The nanobody covered a surface of its target, a stress-response A/B barrel domain-containing protein from Sphingomonas, made up of a highly charged helix, the loop and strand that follow it, and part of the N-terminal tail. All structures and outcomes described here were computational predictions, and none was measured.

Target sequence: MPPRRRWRRFEMSTAQLYHVVVYRLADGLNPEKCAQMEALFARCRDEIPEILDIEFGHNVSVSRFARGWEYGAVMTMAGPAERDRFLTHPTHLQLSAAAADGFYREVVVFDLPIAGTDAGETA

Starting nanobody sequence: QVQLVESGGGMVQPGGSLRLSCAASGFTFNLYAMSWVRRAPGKGPEWVSTITSSGLITSYAESVEGRFTISRDNAKNTLYLQMNSLKPEDTALYYCAKALRRNGEMVFDYWGQGTQVTVSS

Predicted starting complex, target first:
């Protein structure tokens, strides 16, 4: 079992938003398109500083409520401004164009605020 | 499982050049950023350079900018570091590291045993 070693370059931001995308995949989707999309998600993770964390991949749910939503990504960002910069980032635009070209037949986007910080207090 | 094997180190004179290689296996190489990290005798680890998963973006520590070039060949699962104009201060054990982003930070979750670079007259 290889040892895990950890040290980091310091960079700090507080996540305030989940950006969630889920797909119903296109019929007859070939493995090359899947690999292309995987690589583009990895590029977004690497190249878009507004993404604090991301996980992406196939739906592994056993629930009857999965309803054919087969692929997705969950991201965290510092807030709506960072979400807006992410949406217009050239790497995201390339991913979005590639996805629209034969990856999915349906896509849903869901942005969920992260509760419990100074921005969420009203009392 | 994840294996990273560095090679190409050696002894060179100041002003010389070396090219380091790192063979990667046990993960999908083209999905991850990769870094070089070095450790001089008696010192803690120092980040040297990072290259993104696609190879499109590179970054360097100030101490090596303009002298070192990071590159990767995703078809061969191999990471490289071209080191030119070497200085005695570059003497260190050089590690290849698999990188990932966690909470906005770049962290290294695996590294190899390293390859020694010695720059001396």
């Amino acid at each position: 079992m290889p040892p895990r070693r950890r040290w980091r370059r310091f960079e700090m931001s507080t996540a305030q938003l989940y950006h969630v995308v889920v797909y119903r995949l296109a019929d007859g989707l070939n493995p090359e398109k899947c690999a292309q999309m995987e690589a583009l998600f990895a590029r977004c993770r690497d190249e878009i500083p507004e993404i604090l964390d991301i996980e992406f991949g196939h739906n592994v749910s056993v629930s009857r409520f999965a309803r054919g939503w087969e692929y997705g990504a969950v991201m965290t960002m510092a807030g709506p401004a960072e979400r807006d910069r992410f949406l217009t980032h050239p790497t995201h635009l390339q991913l979005s164009a590639a996805a629209a070209d034969g990856f999915y037949r349906e896509v849903v986007v869901f942005d969920l605020p992260i509760a419990g910080t100074d921005a969420g207090e009203t009392a | 499982q994840v294996q990273l094997v560095e090679s190409g180190g050696g002894m060179v004179q100041p002003g010389g050049s070396l090219r380091l290689s790192c063979a990667a296996s046990g993960f999908t190489f083209n999905l991850y950023a990769m870094s070089w990290v070095r450790r001089a005798p008696g010192k803690g680890p120092e980040w040297v350079s990072t290259i993104t998963s696609s190879g499109l973006i590179t970054s360097y520590a100030e101490s090596v900018e303009g002298r070192f070039t990071i590159s990767r060949d995703n078809a061969k699962n191999t990471l490289y570091l071209q080191m030119n104009s070497l200085k005695p201060e570059d003497t260190a054990l050089y590690y290849c590291a698999k990188a990932l982003r966690r909470n906005g930070e770049m962290v290294f979750d695996y590294w190899g045993q390293g390859t020694q670079v010695t720059v001396s007259s």

Residues were numbered sequentially along each chain, without an antibody numbering scheme. Each step made one mutation in the parent sequence, the best nanobody up to that point, and was judged against it. The starting nanobody had no reliable placement on the target.

## Step 1: G104E

G104 in CDR3, whose contacts were undefined, was replaced with glutamate. The mutant ranked lower than the parent sequence. It too lacked a reliable placement, so the cost could not be traced to the added charge or to lost backbone flexibility.

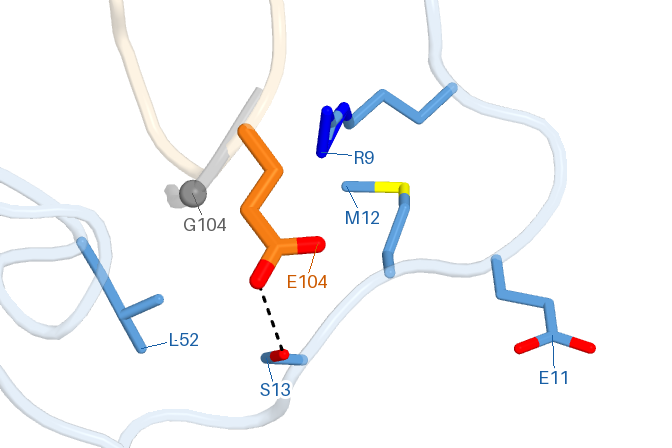
G104E near target R9, E11, M12, S13 and L52, with the old side chain gray, the new one orange and target residues blue. Here and below, any dashes link polar atoms that lie close in one sampled model; the description keeps to bonds found in a majority of the models.

## Step 2: R101D

This mutation reversed the charge of R101, a CDR3 residue with no assignable partner at this stage. It was predicted to be damaging. No clear binding mode emerged, although the result was compatible with a preference for a long, basic side chain here.

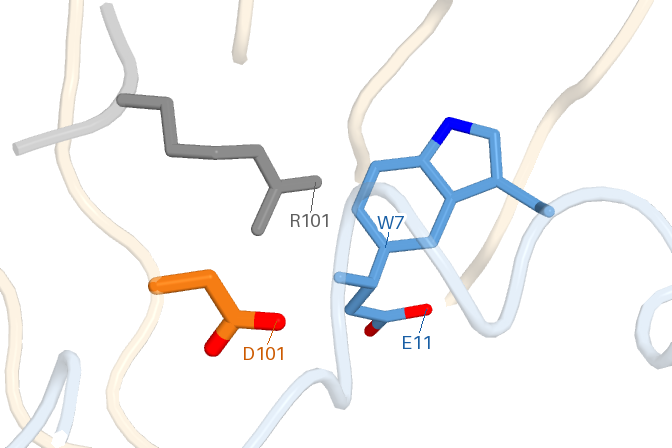
R101D near target W7 and E11, with the old binder laid onto the new pose.

## Step 3: Y32R

In CDR1, Y32, likewise without defined contacts, became arginine. The variant scored below the parent sequence. The complex remained too uncertain to show why a flexible cation served less well than the aromatic ring.

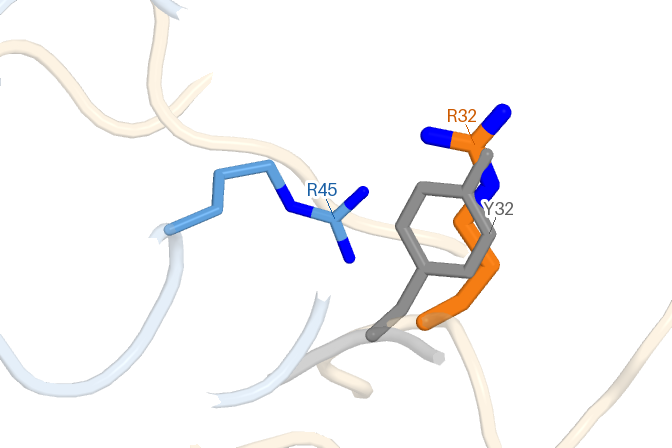
Y32R, shown with target R45.

## Step 4: D109W

Tryptophan replaced D109, near the end of CDR3, where no contacts could be assigned. The design ranked lower and was set aside. Its position on the target was still unresolved, leaving the effects of added bulk and lost charge indistinguishable.

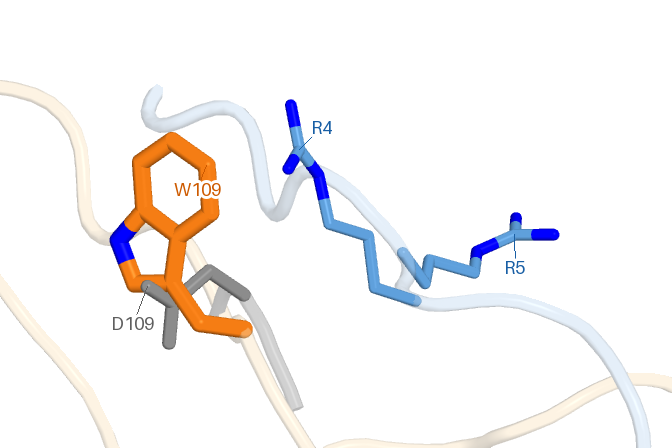
D109W, shown with target R4 and R5.

## Step 5: M106F

M106 in CDR3, also without known partners, was changed to phenylalanine. The mutant ranked higher and became the parent sequence. The nanobody could now be placed on the target, with F106 grazing target R5 and D46. Such light contact hardly explained the gain; the rigid ring may have helped to organize CDR3.

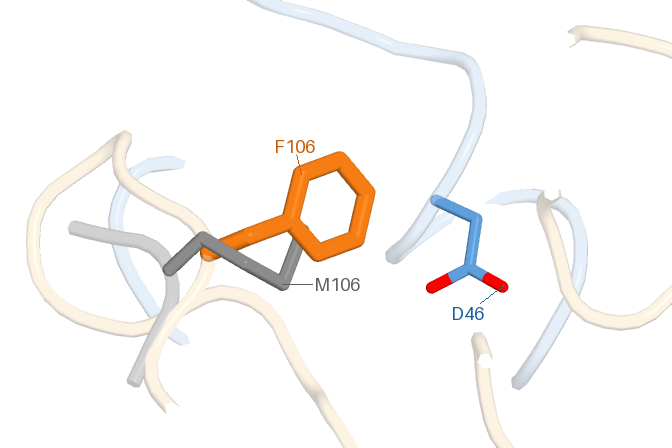
M106F beside target D46, with the old binder laid onto the new pose.

## Step 6: D109G

D109, which had no persistent contact with the target in the new parent sequence, was mutated to glycine. The change was predicted to be damaging, and the placement became uncertain. Since tryptophan had also fared worse, aspartate may have supported the conformation of CDR3 from within the nanobody.

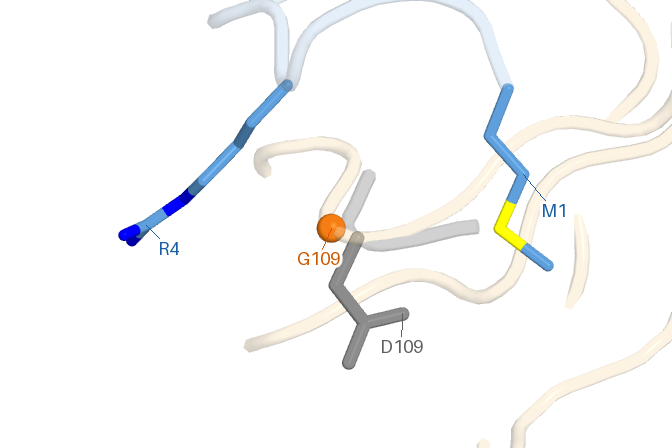
D109G, shown with target M1 and R4.

## Step 7: L100G

L100 in CDR3 brushed target R45 and was exchanged for glycine. This variant scored below the parent sequence and had no dependable binding mode. Removing the hydrophobic side chain may have left the loop too mobile.

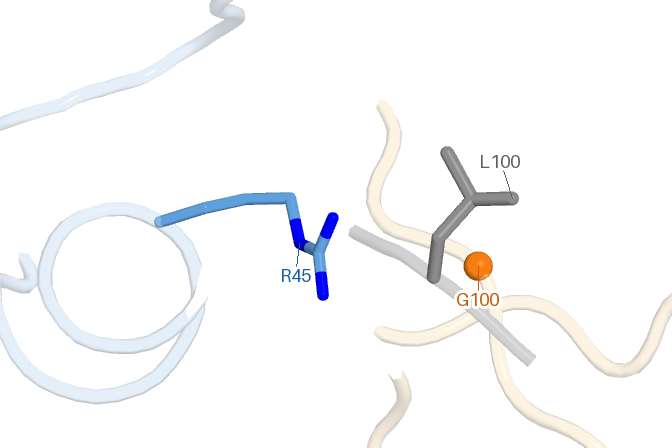
L100G, shown with target R45.

## Step 8: F106E

Glutamate was substituted for F106, which lightly touched target R5 and D46. The design ranked lower, so phenylalanine stayed. No reliable contacts could be assigned to E106; loss of the ring and repulsion from target D46 were both plausible causes.

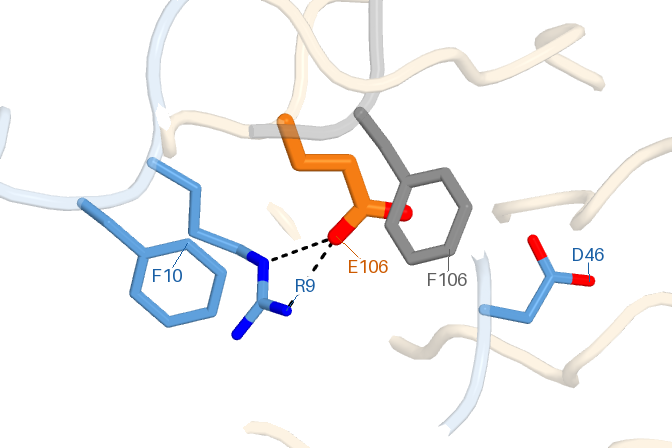
F106E, shown with target R9, F10 and D46.

## Step 9: I57K

I57 in CDR2, which rested against target E47, was changed to lysine. The mutation was predicted to be damaging, despite the prospect of a salt bridge, and the complex became poorly defined. The branched, nonpolar isoleucine probably offered packing that a flexible lysine could not replace.

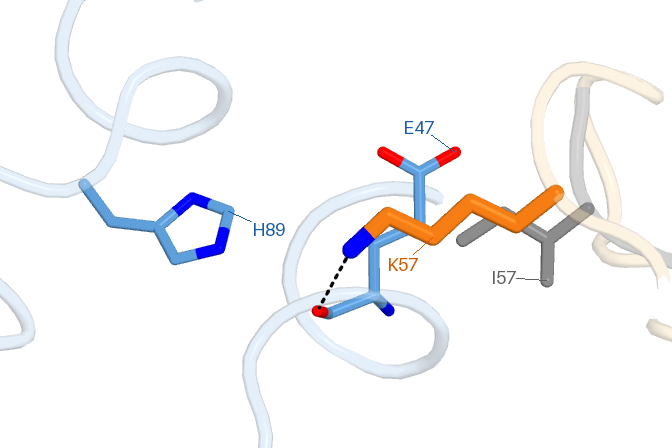
I57K, shown with target E47 and H89.

## Step 10: N103G

Glycine replaced N103 in CDR3, whose backbone was hydrogen-bonded to the backbone of target L52 and to target D53. The mutation was predicted to be tolerated, without gain, and was not retained. G103 kept both bonds, which suggested that they did not need the asparagine side chain. Elsewhere, nanobody R101 lost its packing against target R45, as did nanobody W111 against target P2.

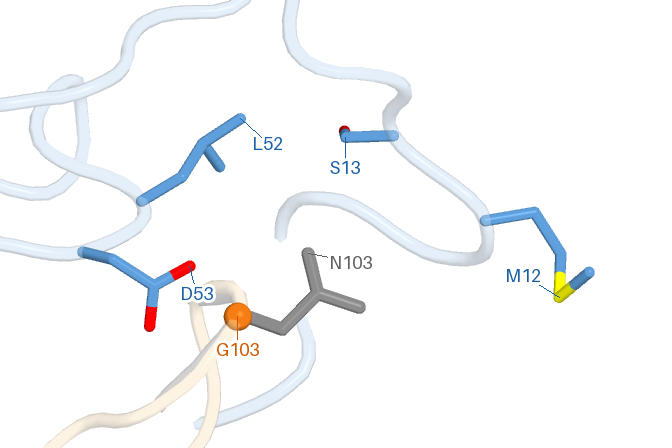
N103G, shown with target M12, S13, L52 and D53.

## Step 11: S54Y

S54 in CDR2, which lay against target R43 and hydrogen-bonded to target E47, became tyrosine. The variant scored above the parent sequence and took its place. Y54 maintained the contact with target R43 but gave up the hydrogen bond. A broad aromatic face suits an arginine side chain, and better packing may have outweighed that loss.

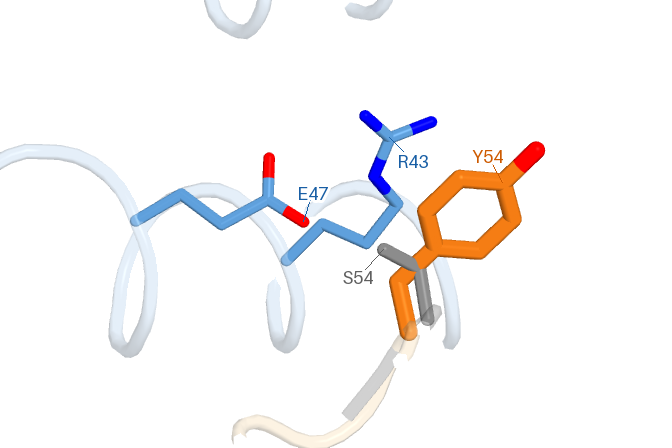
S54Y, shown with target R43 and E47.

## Step 12: E105R

E105 in CDR3 had no consistent target partner and was switched to arginine. The mutant ranked about level with the parent sequence, which was kept. R105 skimmed target W7, R9 and M12, and nanobody F106 gained packing against target W7. These additional contacts with the tail apparently brought little net benefit.

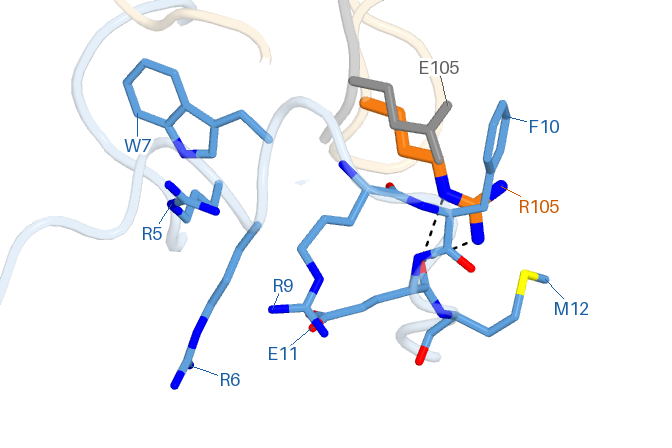
E105R beside the target segment that includes W7, R9 and M12.

## Step 13: Y32H

Y32, in marginal contact with target R45 and D46, was mutated to histidine. The design ranked far lower and could no longer be placed with confidence. The faint contacts did not account for so large a drop. Taken with Y32R, it suggested that tyrosine helped to support the binding loops.

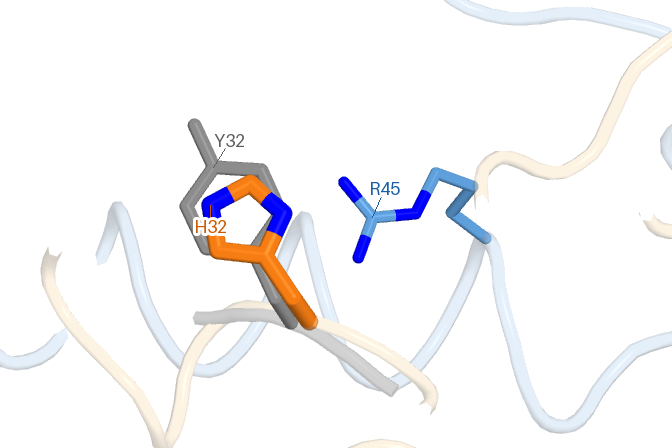
Y32H, shown with target R45.

## Step 14: R101K

Lysine replaced R101, which donated hydrogen bonds to the backbone of target R45, I48 and I51 and leaned on target R45 and D46. The mutation was predicted to be highly advantageous and was carried forward. K101 preserved those bonds and the packing against target R45, but no longer lay against D46. Its compact ammonium group probably fitted the cluster of backbone carbonyls better than the flat guanidinium did. Such a site would also disfavor aspartate, in keeping with step 2.

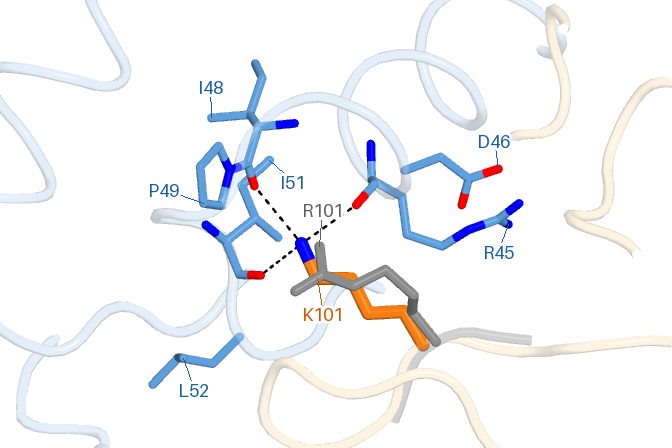
R101K among target R45, D46, I48, P49, I51 and L52.

## Step 15: R102S

R102 in CDR3, which made only glancing contact with target L52, D53 and E55, was changed to serine. The variant scored far below the parent sequence. S102 still grazed target L52 and D53 but did not reach E55. Arginine may have supplied an electrostatic attraction to this acidic strand that required little direct contact.

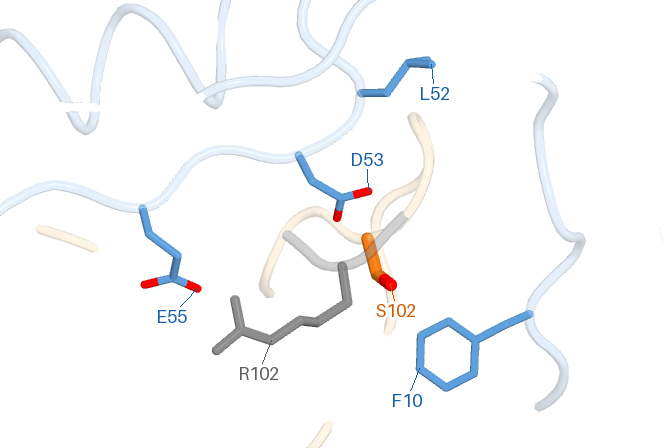
R102S, shown with target F10, L52, D53 and E55.

## Step 16: L100V

L100, by now without lasting target contact, was replaced with valine. The change was predicted to be tolerated but offered no advantage, and leucine remained. V100 also made no stable contact. Together with the glycine result, this implied that some hydrophobic bulk mattered more than its exact shape.

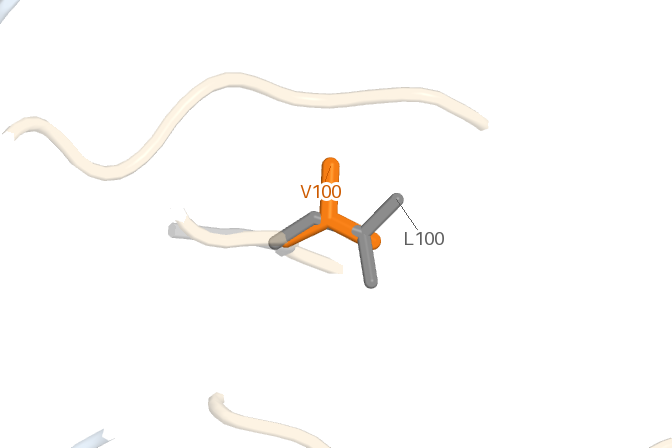
L100V, with no target residue close enough to be drawn.

## Step 17: L31F

Phenylalanine was introduced at L31 in CDR1, which nestled against target E38, A39 and A42 and hydrogen-bonded through its backbone to target R45. The mutation was predicted to be severely damaging, and the binding mode became uncertain. The larger, stiffer ring probably did not fit against this face of the helix.

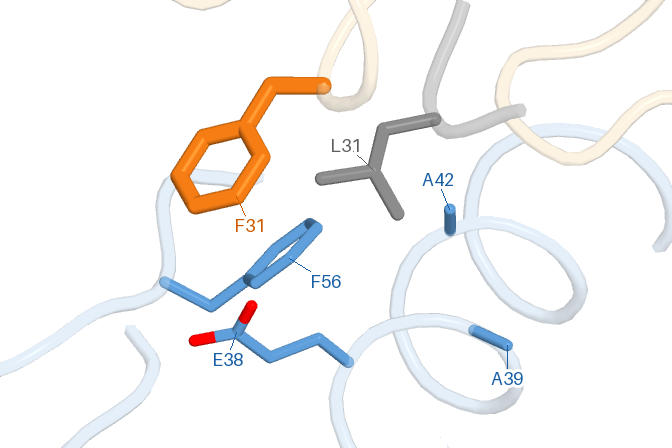
L31F, shown with target E38, A39, A42 and F56.

## The resulting design and the target's preferences

The best design carried S54Y, R101K and M106F. It ranked far higher than the starting nanobody, and its interface was predicted with moderate confidence.

Final nanobody sequence: QVQLVESGGGMVQPGGSLRLSCAASGFTFNLYAMSWVRRAPGKGPEWVSTITSYGLITSYAESVEGRFTISRDNAKNTLYLQMNSLKPEDTALYYCAKALKRNGEFVFDYWGQGTQVTVSS

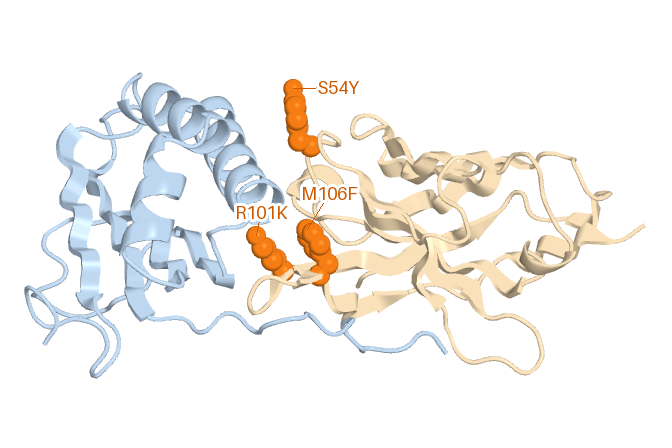
The final complex, with the target pale blue, the binder pale orange and the side chains that differ from the start as orange spheres.

The predictions favored a binder that engaged both the target's helix and the backbone just beyond it. In CDR3, lysine was the best residue tried at 101, facing the carbonyls of target R45, I48 and I51. Arginine was preferred to serine at 102, beside target D53 and E55, and phenylalanine did best at 106, against target D46. The backbone of nanobody N103 and G104 paired with that of target L52.

Along the helix, the models favored leucine at nanobody position 31, tyrosine at 54 against target R43, and isoleucine at 57 against target E47. Other modelled contacts were never tested by mutation: nanobody T52 and S53 met target D46, nanobody L56 met target E47, and framework residues V37, R39, P45, Y95 and W111 cradled the target's N-terminus.

The predictions disfavored acidic residues at nanobody positions 101, 104 and 106, a bulky ring at 31, lysine at 57 and glycine at 100. They also argued for keeping Y32 and D109, which had little or no target contact yet outperformed every replacement tried.